# Mutations in an antibody Fv modelled against PolX

The starting design was an antibody Fv set against a sequence, possibly a single domain, from the DNA polymerase/3'-5' exonuclease PolX of Verrucomicrobiota. All structures and effects on binding described here were computed, and none was measured. Residues are numbered sequentially along each chain, not by an antibody convention.

Target: MMEKNDIASVLDEIATFMELTGENPFKIRAYSAGARILENMTEDLGEVIASGKLADIPGLGEALVDKITTLRRDGVLPFHQKLKASIPAGLLEVMQIPGSARRRSARSGRSSPSRISRN

Starting design: VH: QVQLVESGPEMRKPGESLKISCKTSGYSSDDNIVAWVRQLPGKGLQWMGIIDASLGNIRYHPSVQGHVTMSTDSSLTTAYLQWSSLKASDTGIYYCARPSSKPRGGLFLGSWGQGTLVTVSS VL: DIQLTQSPDSLAVSLGERATINCKSSQSLFDSRTGKNSLAWYQHKSGQPPKLLFFWASTRASGVSDRFSGSGSGTDFTLTIDNLQAEDVALYYCQHQTDDYANFGQGTKLEIK

Backbone model:
């Protein structure tokens, strides 16, 4: 079972991949906010899921709850894997450089300014 | 093709409740974002808020926060805008709208409903 | 809170001439995440819903005539209509958005002189 902070890291990675592919910022923010919610949670995630209370948390809609539950159960999320496969391999490699964080270098393959190096 | 069909015109008195609807079709169930924009007499367009119920994101403009509620049905095909207590100043035309197709459109509203006239008078 | 001020409030332009509408924001609309300015233009004709003309300040929406152009950056933006046609009579609005909310400018009424 994937632990809470690893799930949060996957949600952040989804937000980063969505930014790289030009997804709308409202969706991107939902994933980033979900990651912060998990990181700040003091309750045991397994118990919160089992009790059905994860959906009661403000900021976690049904689709996001389903993704968190899938990651907890399976340790992998098809949506995440499909999204990762859509990122050009060279750009993905640049993102994994230590100290360049997944938010800083993501934009080098587009006509937009080099925003990625700042995120 | 994306279509947004709003419910018909409404007449109400101040203090009454109202729920208007916007039925959406022609887009992926994964992308269920709806915004509401109104035009009040003599006051151009006013952005009211945006909802993506599947992700749990709702944002209201401060000018309508606490006065209106945005929601969707369980199938995520119908968006609602509702008041628990209408004011005469709510009289106007209410549009639902959707962002342009991803990834290039952001939250800019490329598809619009036909508008719902809401009249609130004594 | 970001406020948008359009100028002029109304203008009359002869058929075939150029109309220019300005939009000034109280804060920069440059979005460092996208490298673009978060501003749109809409046309609103009586009895119809608004129509998106431009987004990201200068990107033309589908179905918008090449007589229209959007330009500007930071706090100053311009919508230009060349070779003005009768069907261009409308209200025109600029709009910004953030992650949390959006505002429209007050609108500019365009008429044929």
């Amino acid at each position: 079972m994937m632990e809470k902070n690893d799930i949060a890291s996957v949600l952040d990675e989804i937000a980063t991949f969505m930014e790289l592919t030009g997804e709308n910022p409202f969706k991107i923010r939902a994933y980033s906010a979900g990651a912060r919610i998990l990181e700040n949670m003091t309750e045991d995630l397994g118990e919160v899921i089992a009790s059905g209370k994860l959906a009661d948390i403000p900021g976690l809609g049904e689709a996001l709850v389903d993704k968190i539950t899938t990651l907890r159960r399976d340790g992998v999320l098809p949506f995440h894997q499909k999204l990762k496969a859509s990122i050009p391999a060279g750009l993905l490699e640049v993102m994994q450089i230590p100290g360049s964080a997944r938010r800083r270098s993501a934009r080098s393959g587009r006509s937009s300014p080099s925003r990625i190096s700042r995120n | 093709q994306v279509q947004l069909v709003e419910s018909g015109p409404e007449m109400r008195k101040p203090g009454e409740s109202l729920k208007i609807s916007c039925k959406t079709s022609g887009y992926s169930s994964d992308d269920n974002i709806v915004a509401w924009v109104r035009q009040l007499p003599g006051k151009g367009l006013q952005w009211m808020g945006i909802i993506d119920a599947s992700l749990g994101n709702i944002r209201y403009h401060p000018s309508v926060q606490g006065h209106v509620t945005m929601s969707t049905d369980s199938s995520l095909t119908t968006a609602y805008l509702q008041w628990s207590s209408l004011k005469a100043s709510d009289t106007g035309i209410y549009y639902c709208a959707r962002p342009s197709s991803k990834p290039r459109g952001g939250l800019f509203l490329g598809s619009w409903g036909q508008g719902t006239l809401v009249t609130v008078s004594s | 809170d970001i406020q948008l001020t359009q100028s002029p409030d109304s203008l009359a332009v002869s058929l075939g001439e150029r109309a220019t509408i300005n939009c000034k924001s109280s804060q920069s609309l440059f979005d460092s995440r996208t490298g673009k300015n978060s501003l749109a233009w809409y046309q609103h004709k009586s009895g119809q819903p608004p129509k998106l003309l431009f987004f990201w300040a200068s990107t033309r929406a589908s179905g918008v005539s090449d007589r229209f152009s959007g330009s500007g950056s930071g706090t100053d933006f311009t919508l230009t209509i060349d070779n003005l046609q009768a069907e261009d009579v409308a209200l025109y609005y600029c709009q910004h958005q953030t992650d949390d909310y959006a505002n429209f400018g007050q609108g500019t009424k365009l008429e044929i002189k």

The Fv sat on a helical patch around target F26. Heavy-chain I33, I50, D52, N57 and L107 packed against that residue, while heavy-chain L55 lay against target K27, A30 and Y31. The CDR-H2 backbone hydrogen-bonded to the backbone of target G61, E62 and A63, and light-chain D99 formed a salt bridge with target R29. Each round was compared with the parent sequence, meaning the best design up to that point.

## 1. Heavy-chain P103V and light-chain S32R

Heavy-chain P103 in CDR-H3 grazed target G22, and light-chain S32 in CDR-L1 had no lasting contact. The pair was predicted to be neutral, leaving the parent unchanged. Neither new side chain engaged the target steadily, and heavy-chain L107 lost its packing on target P25. Both positions appeared peripheral.

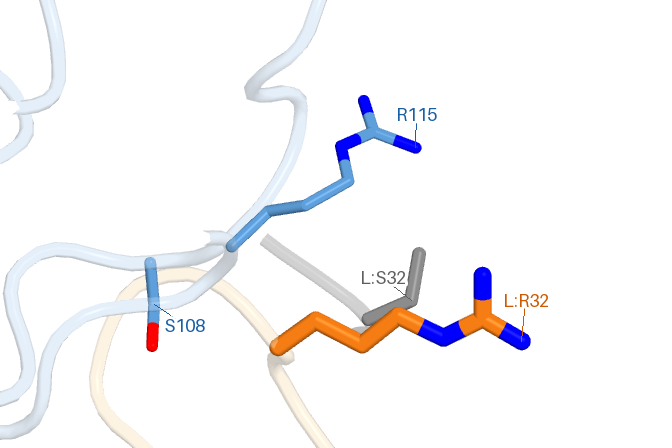
Light-chain S32R is shown with target S108 and R115, with the old side chain gray, the new one orange and target residues blue. Dashes in these pictures mark polar contacts in a single prediction; the description keeps to bonds found in a majority of the models.

## 2. Heavy-chain I50Y/P103H

I50 in CDR-H2 packed against target F26, whereas P103 only brushed target G22. The variant was predicted to bind worse and was dropped. It had no reliable pose. Tyrosine may have been too bulky beside the F26 ring, although the histidine could also have contributed.

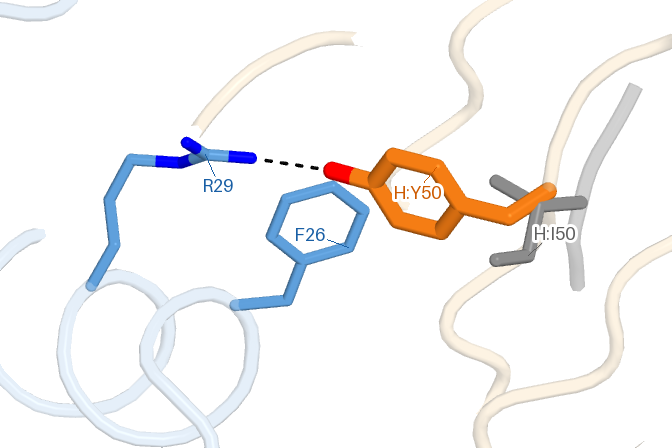
Heavy-chain I50Y is shown with target F26 and R29.

## 3. Heavy-chain I51E/D52Y

Both CDR-H2 residues lay near target F26, with I51 touching it lightly and D52 packed against it. Replacing them was predicted to be deleterious, so the parent stood. No dependable pose emerged. A charge at a usually inward-facing position or a large ring next to F26 could each have disturbed the loop.

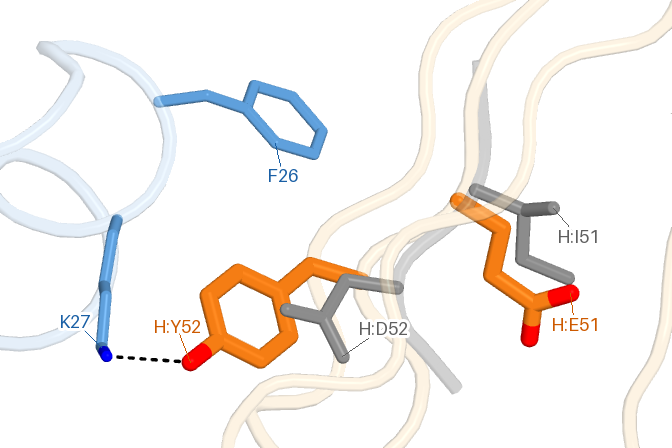
Heavy-chain I51E/D52Y is shown with target F26 and K27.

## 4. Heavy-chain S54G

S54 in CDR-H2 made backbone hydrogen bonds to target E62 and A63. Glycine was predicted to be neutral and was not adopted. It kept both bonds, which need no side chain, although packing of heavy-chain N57 on target A30 and heavy-chain L107 on target P25 lapsed.

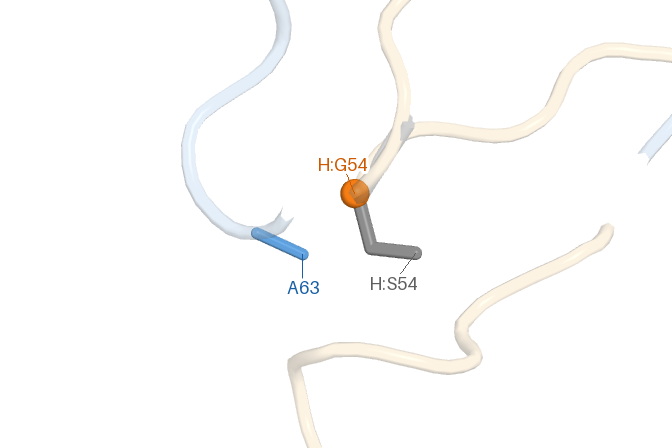
Heavy-chain S54G is shown with target A63.

## 5. Heavy-chain R104G and light-chain R33Y

Heavy-chain R104 in CDR-H3 skimmed target G22, and light-chain R33 in CDR-L1 made marginal contact with target E19 and P25. Predicted binding was about the same, and the parent was retained. G104 still skimmed G22, while Y33 packed on target R107. Heavy-chain R59 gained packing on target R29, and heavy-chain D30 lost a backbone hydrogen bond to target K27. Neither arginine seemed essential in this pose.

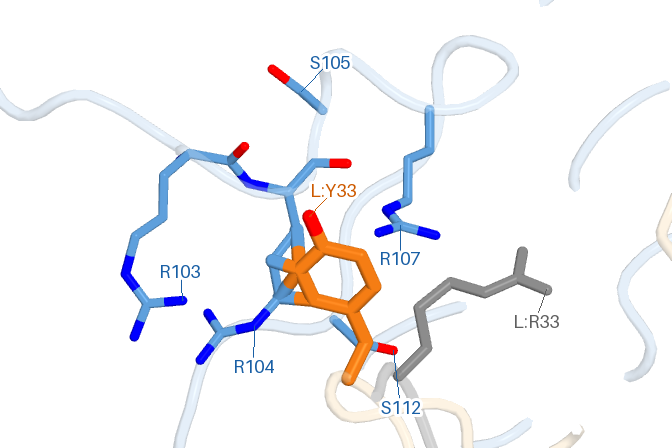
Light-chain R33Y is shown with target R103, R104, S105, R107 and S112, with the old binder laid onto the new pose.

## 6. Light-chain R33D

This mutation reversed the charge of R33, which lay loosely against target E19 and P25. It was predicted to be deleterious and was discarded. The complex could not be placed with confidence. Because tyrosine had been tolerated, repulsion between aspartate and E19 was a likelier cause than loss of the arginine.

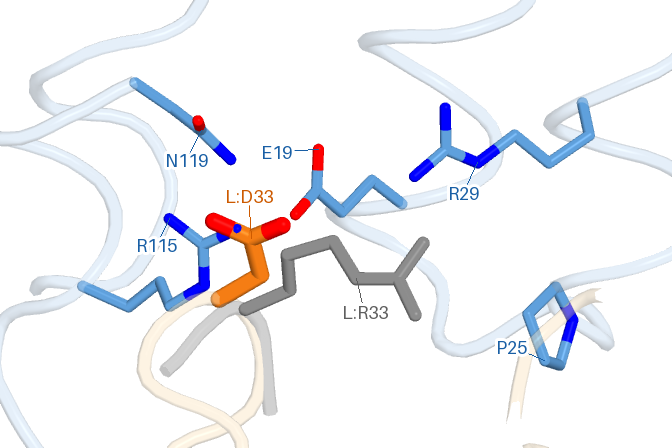
Light-chain R33D is shown with target E19, P25, R29, R115 and N119, with the variant laid onto the earlier design's pose.

## 7. Light-chain T34I

T34 in CDR-L1 had no persistent contact with the target. The prediction for isoleucine was neutral, so the parent stayed. I34 also made no steady contact, suggesting that the added hydrophobic surface had nothing to cover.

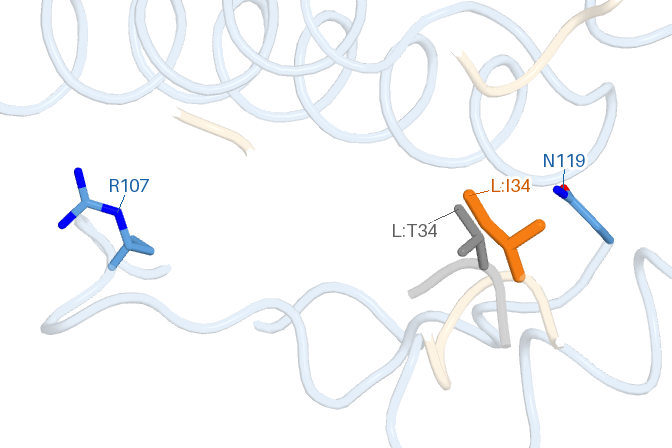
Light-chain T34I is shown with target R107 and N119.

## 8. Heavy-chain N57D

N57 in CDR-H2 hydrogen-bonded to the backbone of target F26 and packed on F26 and A30. With aspartate, the Fv was predicted to bind worse, and the mutation was rejected. The pose became uncertain. Aspartate matches asparagine in size but lacks its hydrogen-bond donor, so it probably left a charge facing a backbone carbonyl.

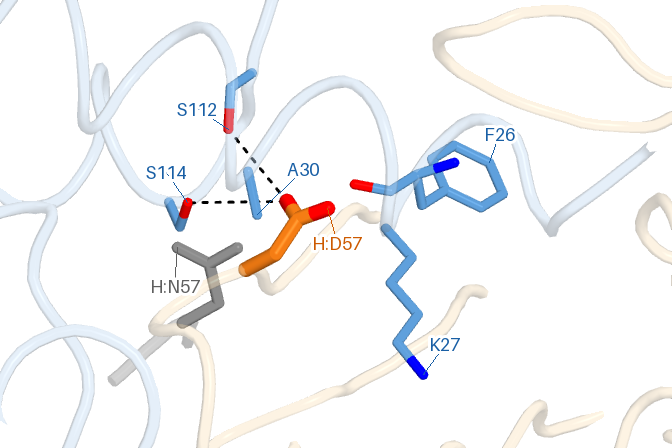
Heavy-chain N57D is shown with target F26, K27, A30, S112 and S114.

## 9. Heavy-chain L55I and light-chain T34V

Heavy-chain L55 packed on target K27, A30 and Y31, and its backbone bonded to that of target G61. Light-chain T34 had no steady partner. The combination was predicted to be deleterious and was set aside. No trustworthy pose was obtained. The earlier tolerance of T34I pointed toward L55I, whose branch close to the backbone may fit this site poorly, but neither mutation was tested alone.

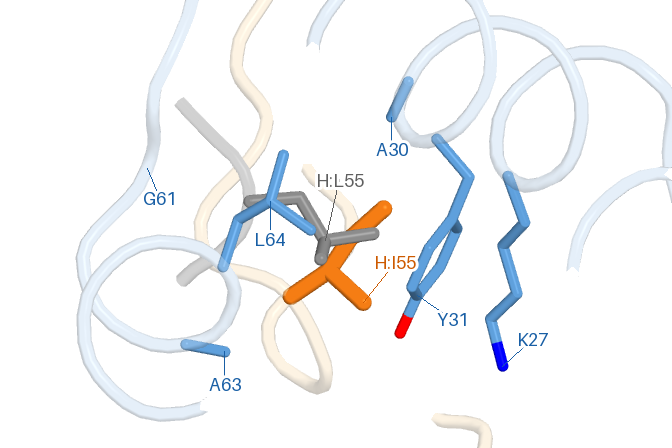
Heavy-chain L55I is shown with target K27, A30, Y31, G61, A63 and L64.

## 10. Heavy-chain R104V and light-chain D99Q

Heavy-chain R104 made only glancing contact with target G22, while light-chain D99 in CDR-L3 both packed and formed a salt bridge with target R29. This variant was predicted to bind better and became the parent sequence. V104 had no steady contact, Q99 kept the packing without the salt bridge, and heavy-chain L107 stopped packing on target N24. These contacts did not explain the gain, and neither mutation could be credited alone.

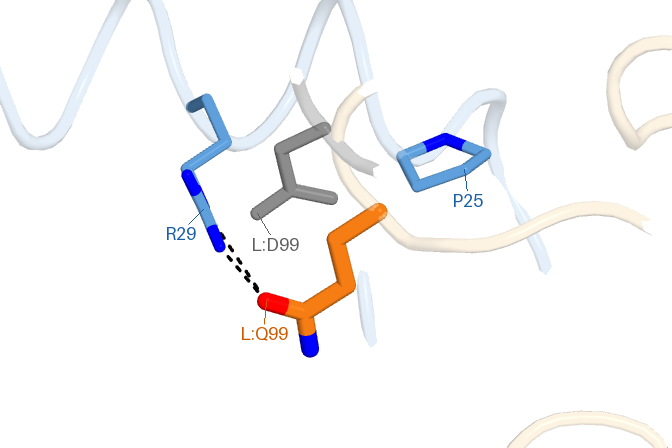
Light-chain D99Q is shown with target P25 and R29.

## 11. Heavy-chain L107G

In the new parent, L107 in CDR-H3 touched target N24 and F26 only lightly. Removing its side chain was predicted to be strongly beneficial, and the mutation was carried forward. The pose shifted, with G107 just grazing N24. Heavy-chain framework residue W47 now packed on F26, and light-chain R33 formed a salt bridge with target E19 and packed on target L20. Heavy-chain D52 and N57 lost their packing on F26, as did heavy-chain K102 on target E23. The leucine may have obstructed a better seating, or glycine may have freed the loop to allow one.

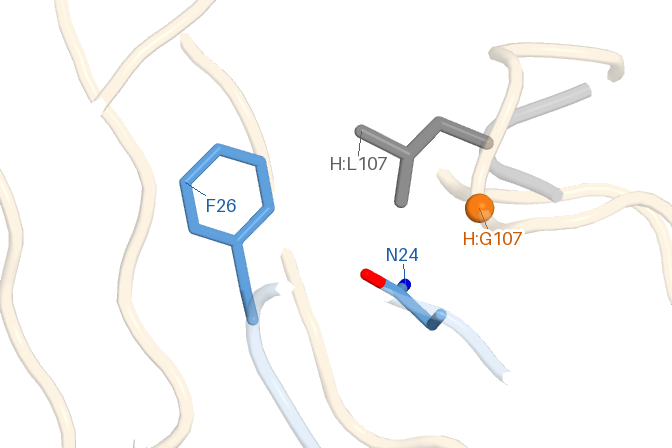
Heavy-chain L107G is shown with target N24 and F26.

## 12. Heavy-chain I33W

I33 in CDR-H1 packed on target K27 at this stage. Tryptophan was predicted to be neutral and was not kept. The pose moved, W33 packed on both F26 and K27, and heavy-chain D31 gained a salt bridge with K27. Heavy-chain L55, however, lost its backbone bond to target G61, which may have offset those additions.

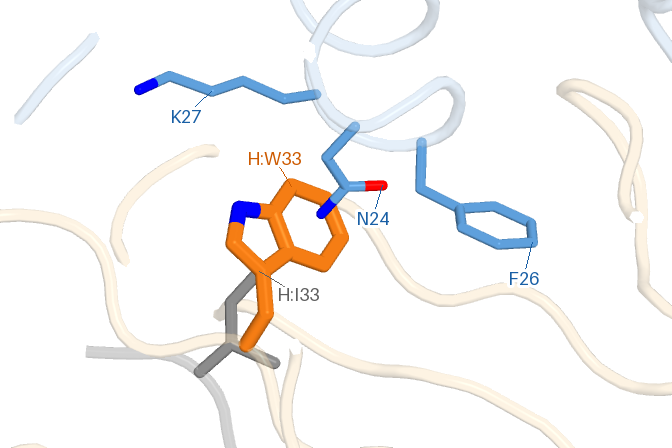
Heavy-chain I33W is shown with target N24, F26 and K27.

## 13. Heavy-chain D31A/S54A

D31 in CDR-H1 was in slight contact with target K27, and S54 made backbone bonds to target E62 and A63. The alanines left predicted binding essentially unchanged, and the parent remained. A31 had no lasting contact, and heavy-chain R59 lost packing on target R29. A54 preserved both bonds, again suggesting that the serine hydroxyl was dispensable.

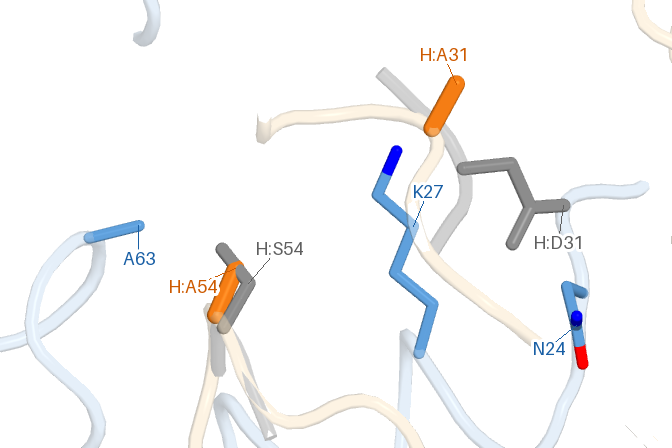
Heavy-chain D31A/S54A is shown with target N24, K27 and A63.

## 14. Light-chain T34S/T98N

T34 now packed on target L20, while T98 in CDR-L3 brushed target P25 and F26. Together the mutations were predicted to be beneficial, and both were kept. S34 lightly touched target E19, L20 and G22, and N98 retained the faint contacts of threonine. Light-chain R33 lost packing on L20, and light-chain D31 came close to the like-charged E19. The contacts offered no clear reason for the gain, and the two mutations were not separated.

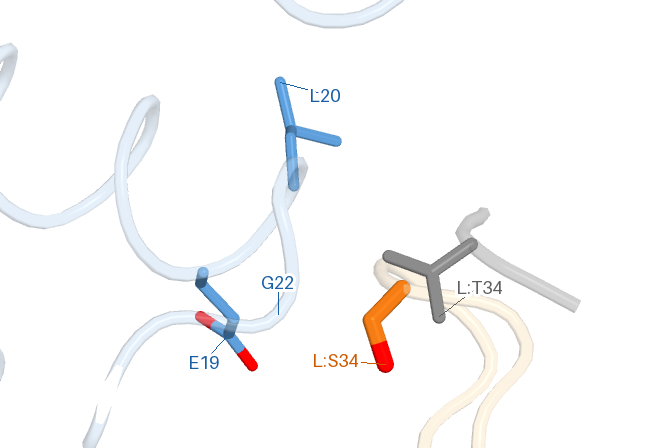
Light-chain T34S is shown with target E19, L20 and G22.

## The final design

The best design carried heavy-chain R104V/L107G and light-chain T34S/T98N/D99Q. It had a confidently modelled interface and was predicted to bind far better than the starting design.

Final design: VH: QVQLVESGPEMRKPGESLKISCKTSGYSSDDNIVAWVRQLPGKGLQWMGIIDASLGNIRYHPSVQGHVTMSTDSSLTTAYLQWSSLKASDTGIYYCARPSSKPVGGGFLGSWGQGTLVTVSS VL: DIQLTQSPDSLAVSLGERATINCKSSQSLFDSRSGKNSLAWYQHKSGQPPKLLFFWASTRASGVSDRFSGSGSGTDFTLTIDNLQAEDVALYYCQHQNQDYANFGQGTKLEIK

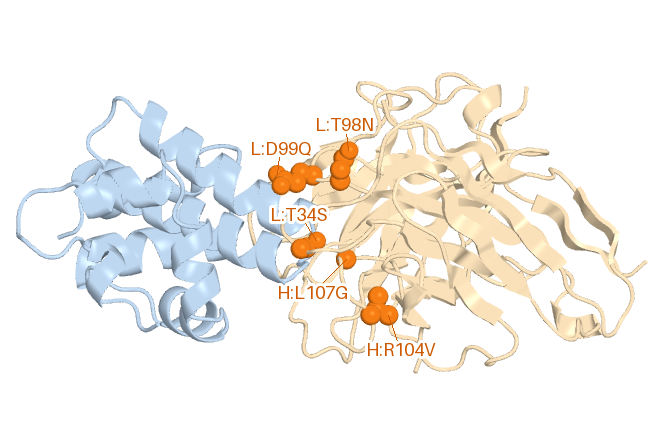
The final complex is shown with the target pale blue, the binder pale orange and the side chains that differ from the start as orange spheres.

## What the predictions favored

The predictions favored a largely hydrophobic seat for target F26, formed by heavy-chain I33, W47, I50 and R59 with light-chain Q97. In CDR-H2, they favored leucine at 55 against target K27, A30 and Y31, and a neutral amide at 57 bonded to the F26 backbone. Heavy-chain position 54 bonded through its backbone and accepted serine, glycine or alanine. The largest predicted gain came from glycine at heavy-chain 107, where less bulk accompanied a new seating.

Around this core, light-chain R33 paired with target E19, light-chain D100 paired with target R29, and light-chain Q99 packed on target P25, I28 and R29. The predictions argued against aspartate at light-chain 33 or heavy-chain 57. Less certainly, because they came in pairs with other mutations, they disfavored tyrosine at heavy-chain 50 or 52, glutamate at 51 and isoleucine at 55.